# Designing a minibinder against a bacterial endonuclease III domain protein

The binder covers a surface of helices and loops on a bacterial endonuclease III domain-containing protein. An aromatic helix near the target's N-terminus lies here, along with an asparagine-glycine-threonine stretch and several charged side chains. All structures below are modeled, so read every effect on binding as a prediction rather than a measurement.

Target sequence: MKTSRRELMQLYRRLYRYYGELHWWPGESPLEISVGAILTQNTAWTNVEKAITRLKEARSLSVASLGRMSHGRLARLIKAAGYFNVKARRLKNFISFLQERYDGSLRKMFHRETGHLREELLSVNGVGPETADSILLYAGGKPSFVIDAYTKRILSRHGVMPYEKSYDEFQKLFVKRLPRNGTLYNQYHAMFVNVGKDFCRKQPLCTSCPLNGWRGVPPVRDG

Starting binder, 63 residues: MKKERLLKRLAKNPKKARKYLKRMEKKNNGGYGYIIGKADKMTEEEIIKYIKDLLQHLRIKLA

Structure prediction before any mutation:
């Protein structure tokens, strides 16, 4: 069960022809994008937008403010994102890491080599592989491929890799076969999210899906 | 081809490259999501690296 660079690039071109450039991730700063990556854990993006708007209205979307802010106040400001007590703690953990290791500077942090920075981010309690790679890719512009449930579903339904394989196994599939290019990784992940939402749902819409016929046969029928 | 020639030229001129990226930010309502979030905050080295990344990406998707 493997694929090739040729097949992954064919998949990319099919999606690109359908979606065009997606300009993902919306945000005005690397800090906003990093905060959003933590807040989006198990919630809809619209709820993340509400929480970020609340932080901006309170003039609290800064490393210094997030670092000084009490857990209770932060949890209240991000309430719309759900799991707000856990997420407030995770944000504080990330901010503390940034302050202790990089003097509160995202620019200093992103000058770190991608592999070493990824290891450091993964050591932060509340930052798993998907969140770490989202920060690296979308906030830092570093070529770290993001794997999510949509990616795993699409690839497993097309017979590339079993769904139960690890995050790292799915990530290596792309990293070993695609050019190391941040714009490519960004656009590819964004398109997986969109096709997963629009077509490759729990009850998939394969007849109208731009991936219909990739690798020979659609994996399931419209239901 | 037209965009490829443009990006090749911009990769050698950081001032023009910054202006190009600022224009693209306006067209995309500011949601460009880079190292510092906006072209005005990027160093000239970061600008050129990003333009080269865009050029490489364009060549990949055209092949």
């Amino acid at each position: 069960m493997k694929t090739s660079r040729r097949e992954l690039m064919q998949l990319y071109r099919r999606l690109y022809r359908y979606y065009g450039e997606l300009h993902w991730w919306p945000g005005e700063s690397p800090l906003e994008i990093s905060v959003g990556a933590i807040l989006t854990q198990n919630t809809a993006w619209t709820n993340v937008e509400k929480a970020i708007t609340r932080l901006k209205e309170a003039r609290s979307l800064s490393v210094a403010s997030l670092g000084r802010m009490s857990h209770g106040r932060l949890a209240r400001l991000i309430k719309a994102a759900g799991y707000f007590n856990v997420k407030a703690r995770r944000l504080k953990n990330f901010i503390s890491f940034l302050q202790e290791r990089y003097d509160g500077s995202l620019r200093k942090m992103f000058h770190r080599e991608t592999g070493h920075l990824r290891e450091e981010l993964l050591s932060v309690n509340g930052v798993g592989p998907e969140t770490a790679d989202s920060i690296l890719l979308y906030a830092g512009g570093k070529p770290s491929f993001v794997i999510d449930a949509y990616t795993k579903r699409i690839l497993s339904r097309h017979g590339v890799m079993p769904y139960e394989k690890s995050y790292d196994e799915f990530q290596k599939l792309f990293v070993k076969r695609l050019p190391r290019n941040g714009t490519l990784y960004n656009q590819y992940h964004a398109m997986f999210v969109n096709v997963g939402k629009d077509f490759c749902r729990k009850q998939p819409l394969c007849t109208s899906c731009p991936l219909n016929g990739w690798r020979g046969v659609p994996p399931v029928r419209d239901g | 081809m037209k965009k490829e020639r443009l990006l090749k030229r911009l990769a050698k001129n950081p001032k023009k490259a910054r202006k190009y990226l600022k224009r693209m930010e306006k067209k995309n309502n500011g949601g460009y999501g880079y190292i510092i979030g906006k072209a005005d905050k990027m160093t000239e080295e970061e600008i050129i690296k990003y333009i080269k990344d865009l050029l490489q990406h364009l060549r990949i998707k055209l092949a």

Each mutant is made from, and compared with, the best design so far, called the reference. Changes are always in the binder.

## 1. His57Arg

Might the His57Arg mutant be expected to bind the target more poorly? Yes, much poorer binding is expected.

His57, in the binder's third helix, hydrogen-bonds to the target's Tyr12 and rests against Tyr12, Thr183 and Leu184. With arginine, no reliable bound arrangement emerges. A compact ring probably suits this spot better than a long, charged chain. The starting design remains the reference.

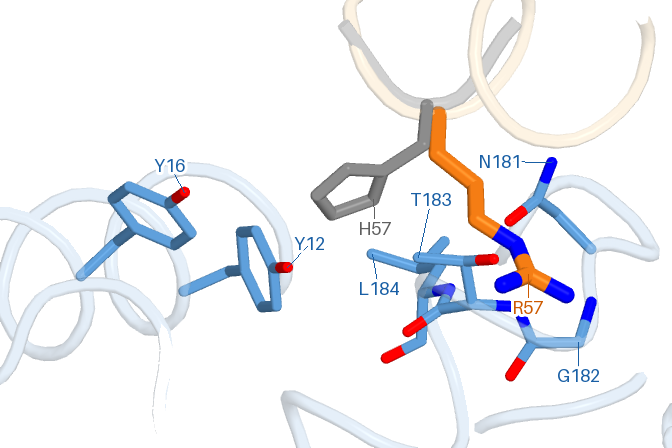
His57Arg overlaid on the earlier design's pose, with the old side chain gray, the new one orange, and target residues including Tyr12, Thr183 and Leu184 blue. Here and below, any dashes link polar atoms that lie close in one sampled model; the text follows the consensus of the predictions, so the two can differ.

## 2. Ile36Tyr

True or false: compared with the reference, Ile36Tyr changes predicted binding very little? False; predicted binding improves.

Ile36, in the binder's loop, only grazes the target's Pro30. Tyrosine lies against both Pro30 and Arg107, plausibly because its broad ring reaches farther and suits proline and arginine surfaces. This mutant becomes the reference.

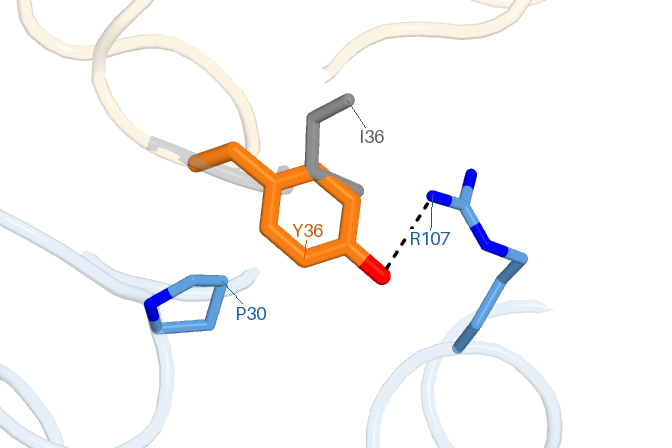
Ile36Tyr beside the target's Pro30 and Arg107.

## 3. Tyr36Lys

What binding outcome is expected for Tyr36Lys? Binding is likely to be severely impaired relative to the reference.

The ring that met the target's Pro30 and Arg107 is gone, and the complex cannot be modeled with confidence. Isoleucine allowed a bound pose with little contact, so lost packing may be only part of the cause: lysine also brings positive charge near Arg107. Tyr36 stays.

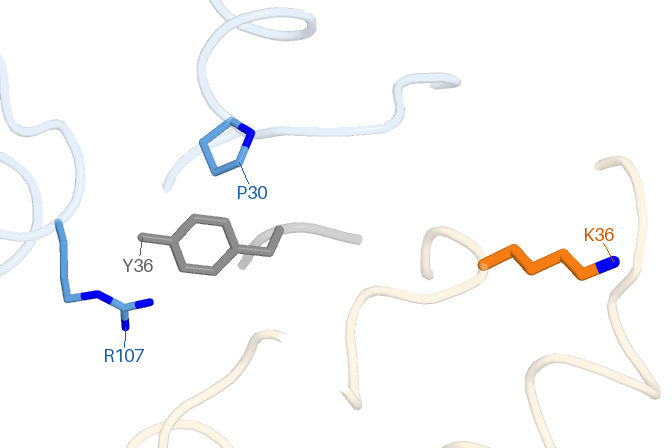
Tyr36Lys overlaid on the earlier design's pose, with the target's Pro30 and Arg107.

## 4. Ile35Pro and Lys61Gln

Might a mutant with Ile35Pro and Lys61Gln be expected to bind more poorly? No; it should bind better.

In the loop, Ile35 touches the target's Gly140, whereas proline sits against Gly141. In the third helix, Gln61 keeps lysine's packing on the target's Tyr16 but loses its hydrogen bond there. The backbones of binder residues 60 and 61 now bond to the target's Arg13, and the binder's Thr43 meets Arg107.

Proline may stiffen the loop, and glutamine removes positive charge near Arg13, but neither change can be credited alone. Both enter the reference.

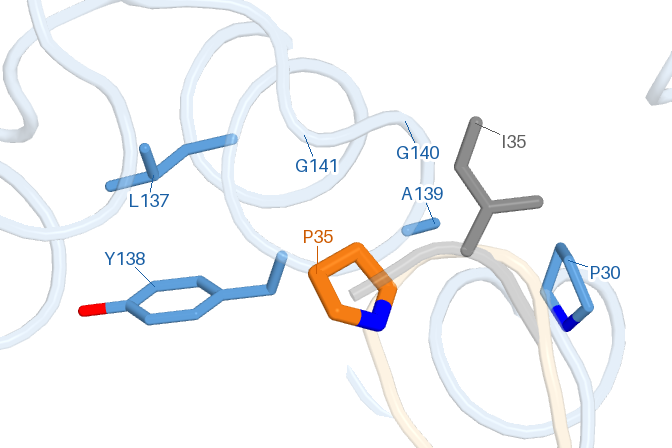
Ile35Pro with the target's Pro30 and the stretch from Leu137 to Gly141.

## 5. Lys41Glu and Asp53Leu

True or false: together, Lys41Glu and Asp53Leu barely affect predicted binding? False; predicted binding deteriorates sharply.

In the reference, the backbone of loop residue Lys41 bonds to the target's Arg107. Asp53, in the third helix, hydrogen-bonds to the target's Asn181 and Thr183 and to the backbone of Gly182 and Thr183. The mutant has no dependable pose. Leucine's side chain cannot make such bonds, which is a plausible cause, though the charge reversal at 41 may contribute. Neither change is kept.

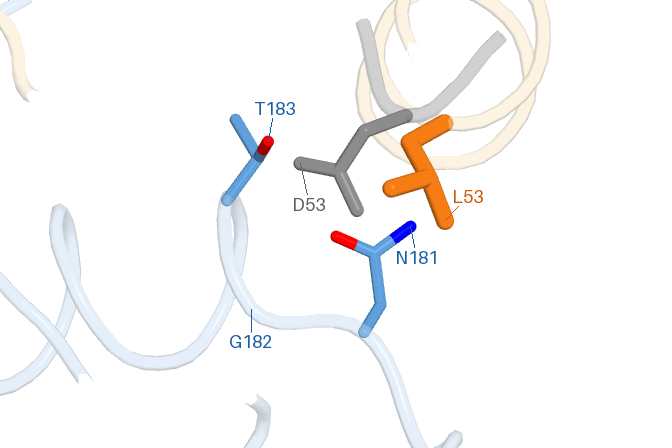
Asp53Leu with the target's Asn181, Gly182 and Thr183.

## 6. Tyr50Met

How is Tyr50Met expected to affect binding? It is likely comparable to the reference.

Tyrosine and methionine at this third-helix position both just brush the target's Thr183, so the ring appears to add little to the interface. The reference keeps Tyr50.

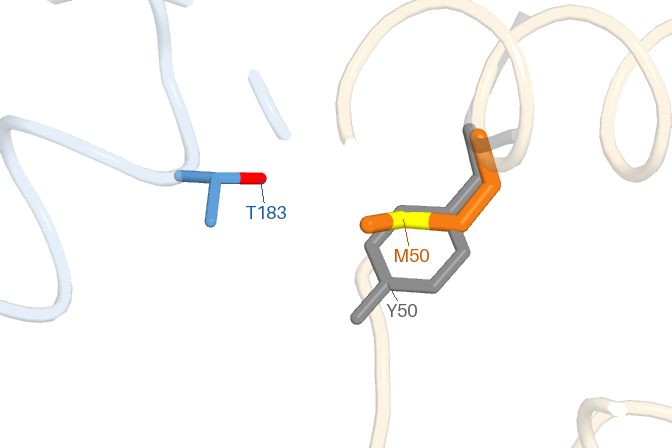
Tyr50Met near the target's Thr183.

## 7. Gln61Leu

Might Gln61Leu be expected to weaken binding? No; this mutant should bind better.

Gln61 lies against the target's Tyr16. Leucine contacts both Tyr12 and Tyr16 while preserving the backbone hydrogen bond to Arg13. A medium-sized nonpolar side chain probably suits these aromatic rings better than a polar amide does. Leu61 joins Pro35 and Tyr36 in the reference.

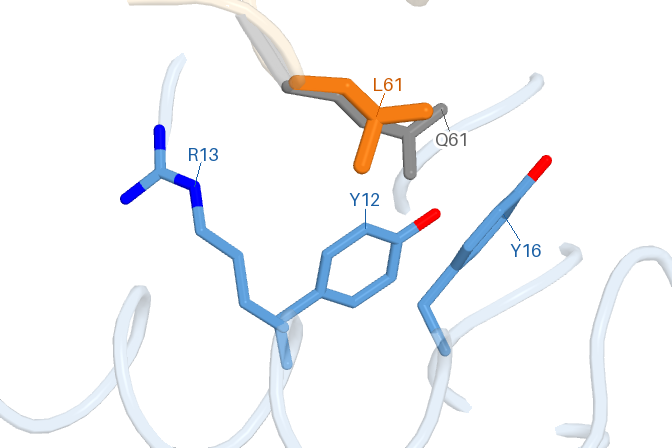
Gln61Leu with the target's Tyr12, Arg13 and Tyr16.

## 8. Gln56Tyr

True or false: Gln56Tyr leaves predicted binding almost unchanged? False; predicted binding deteriorates.

Gln56, in the third helix, both touches and hydrogen-bonds to the target's Asn181. Tyrosine keeps the contact but loses the bond, suggesting that a well-placed amide matters more here than added surface. Gln56 stays.

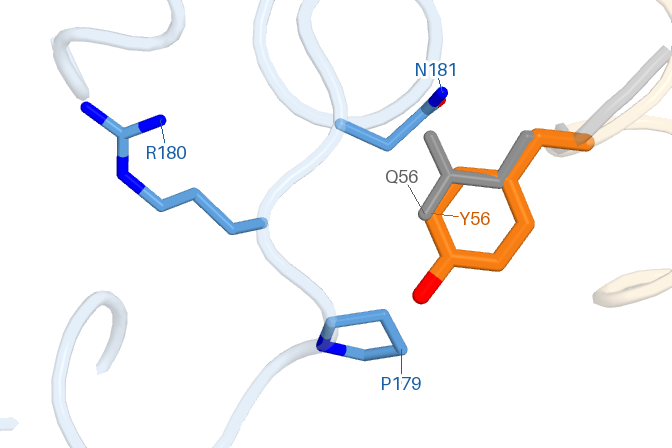
Gln56Tyr with the target's Pro179, Arg180 and Asn181.

## 9. Asp53Lys

What is the expected outcome of Asp53Lys? Binding is likely to be far weaker than for the reference.

Lysine retains the binder's backbone bond to the target's Asn181, lies along Gly182 and Thr183, and reaches the backbone of Gly141. However, aspartate's side-chain bonds to the Asn181–Thr183 stretch vanish. Backbone NH groups at the start of a helix typically favor a short, negatively charged acceptor, a role lysine cannot fill. Asp53 stays.

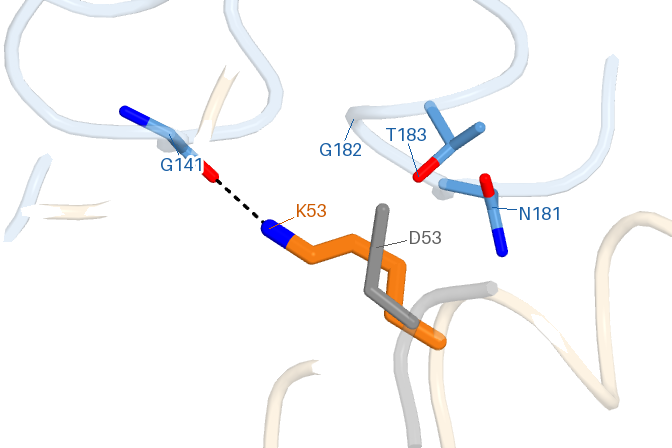
Asp53Lys with the target's Gly141, Asn181, Gly182 and Thr183.

## 10. Glu46Gln

Might the Glu46Gln mutant be expected to bind more poorly? Yes, poorer binding is expected.

Glu46, in the third helix, packs against the target's Arg107 and forms a salt bridge with it. Glutamine, similar in shape but neutral, makes no lasting target contact. The binder's backbone bonds from Lys41 to Arg107 and from Leu61 to Arg13 also disappear, although its Tyr36 gains contact with Gly140. The charge seems to help seat the binder, and Glu46 is retained.

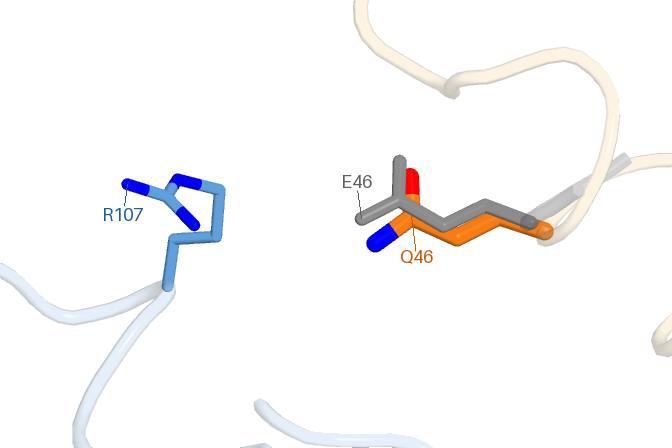
Glu46Gln beside the target's Arg107.

## 11. Gly37Val

True or false: Gly37Val makes little difference to predicted binding? False; predicted binding worsens.

Gly37, in the loop, skims the target's Glu28, Ser29 and Pro30, while valine holds no consistent contact. Such light contacts hardly explain the loss; the loop may need glycine's small size or backbone freedom. Gly37 stays.

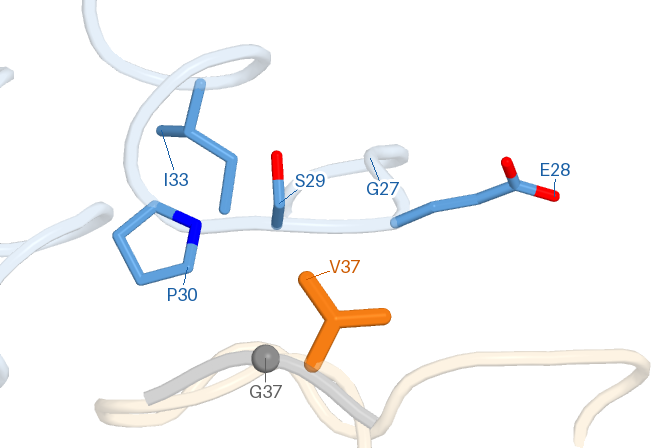
Gly37Val near the target's Glu28, Ser29 and Pro30.

## 12. Asp53Arg

What should be expected of Asp53Arg? Binding is likely to be greatly impaired relative to the reference.

Like lysine, arginine reaches the backbone of the target's Gly141, lies against Gly182 and Thr183, and keeps the binder's backbone bond to Asn181. It even hydrogen-bonds to Thr183. Yet aspartate's bonds to the backbone of Gly182 and Thr183 are lost, along with its side-chain bond to Asn181, again suggesting that this site needs an acceptor. The change is dropped.

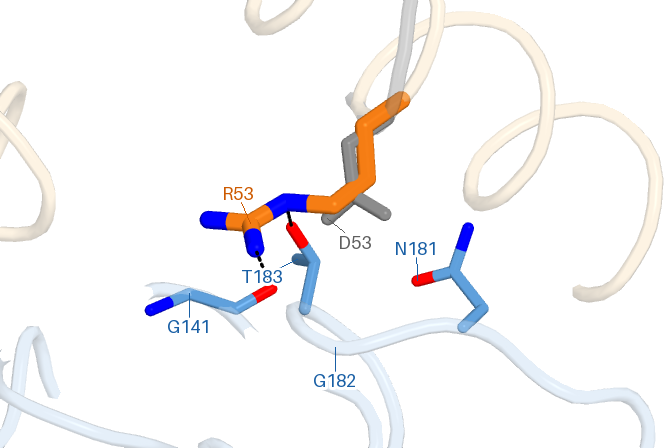
Asp53Arg with the target's Gly141, Asn181, Gly182 and Thr183.

## 13. Tyr32Ala and Leu61Trp

Might a mutant with Tyr32Ala and Leu61Trp be expected to bind more poorly? Yes, far poorer binding is expected.

Loop residue Tyr32 rests on the target's His23 and Pro26, whereas alanine merely grazes Gly27. Trp61 contacts the target's Tyr12, Arg13 and Tyr16 but lacks Leu61's backbone bond to Arg13. The missing ring at 32, the bulk at 61, or both could be responsible. Neither change is carried forward.

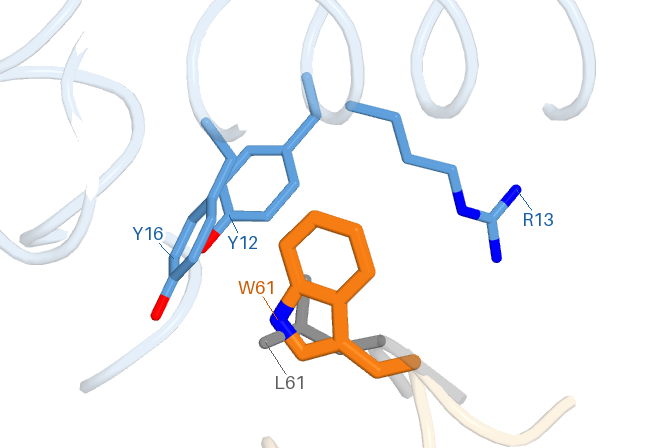
Leu61Trp with the target's Tyr12, Arg13 and Tyr16.

## 14. Asn28Trp

True or false: Asn28Trp changes predicted binding very little? True.

Asn28, in the binder's second helix, touches the target's His23. Tryptophan keeps this contact and adds a hydrogen bond to His23, while the binder's Tyr36 gains contact with Gly140. The contacts do not explain why these additions bring no predicted benefit. Asn28 stays.

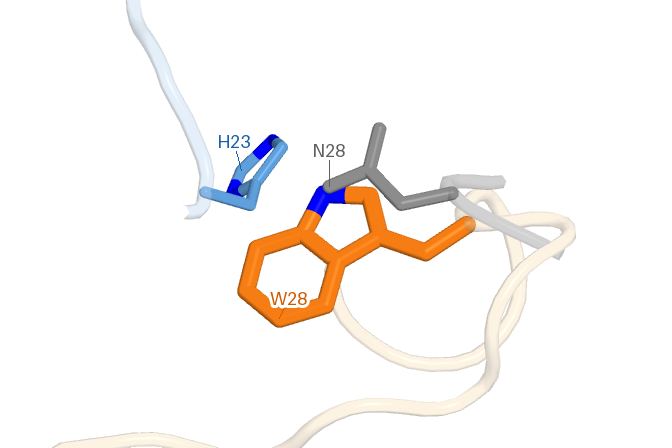
Asn28Trp beside the target's His23.

## 15. His57Arg in the current reference

What outcome is expected for His57Arg now that Pro35, Tyr36 and Leu61 are present? Binding is likely impaired relative to the reference.

This time the binder docks, in a shifted pose. Arg57 loses histidine's bond to the target's Tyr12, but forms a salt bridge with Glu21, bonds to the Thr183 backbone and contacts Thr183, Leu184 and Gln187.

The binder's Tyr36, Tyr50 and Asp53 gain packing on Arg107, Thr183 and Asn181, respectively. However, Pro35 leaves the target's Gly141, and Asp53 loses side-chain bonds to Asn181 and the Gly182 backbone. Accommodating arginine apparently costs more than its new contacts return. His57 stays.

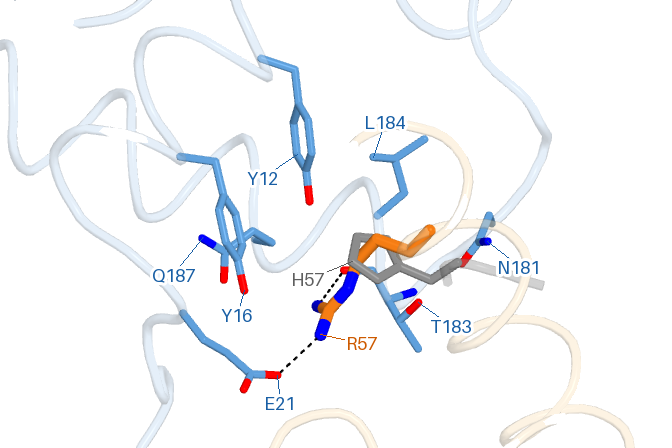
His57Arg with target residues including Tyr12, Glu21, Thr183, Leu184 and Gln187.

## 16. Tyr32Phe

Might Tyr32Phe be expected to weaken binding? No; binding should be similar.

Phenylalanine keeps tyrosine's contact with the target's His23 but loses Pro26, while the binder's Tyr36 gains a backbone-to-backbone hydrogen bond with Ala139. The hydroxyl at 32 appears dispensable. The reference keeps Tyr32.

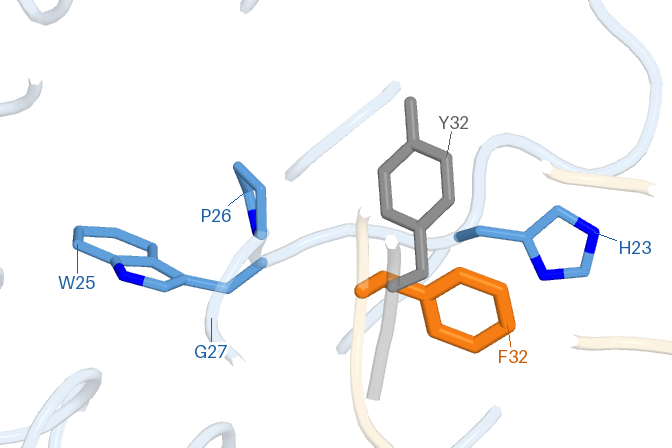
Tyr32Phe with the target's His23, Trp25, Pro26 and Gly27.

## The best design

The best design is mutant 7, which differs from the start by Ile35Pro, Ile36Tyr and Lys61Leu. It is predicted to bind far better than the starting design, and its interface is modeled with confidence.

Final sequence: MKKERLLKRLAKNPKKARKYLKRMEKKNNGGYGYPYGKADKMTEEEIIKYIKDLLQHLRILLA

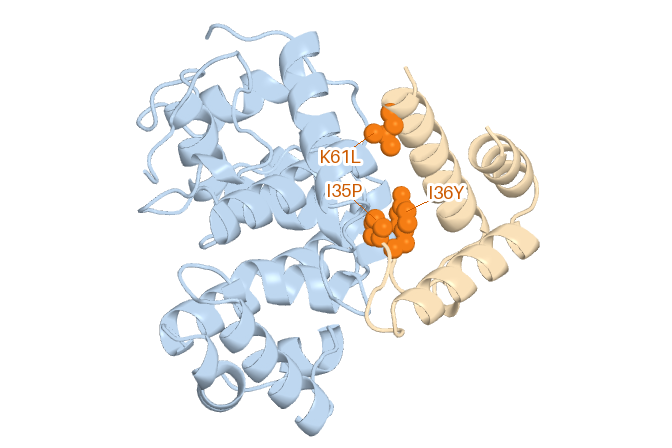
The whole final complex, with the target pale blue, the binder pale orange and the side chains that differ from the start as orange spheres.

## What this target wants from a binder

The predictions favor a helix that matches each patch it crosses. Binder position 53 wants a short, acidic side chain for the target's Asn181–Thr183 stretch, supported by glutamine at 56. Histidine at 57 bonds to the target's Tyr12, leucine at 61 covers Tyr12 and Tyr16, and glutamate at 46 pairs with Arg107.

In the binder's loop, the predictions favor glycine at 37 and tyrosine at 36, although that ring's contacts vary between models. Either tyrosine or phenylalanine serves at 32. Proline at 35 belongs to the best design, but its separate contribution is unknown. Positions 28 and 50 tolerate the replacements tried.

The predictions argue against positive charge at 36, 53 and 57, neutralizing Glu46, tyrosine at 56 and valine at 37. Above all, they favor preserving the bonds around Asp53, whose loss new contacts do not offset in any of these mutants.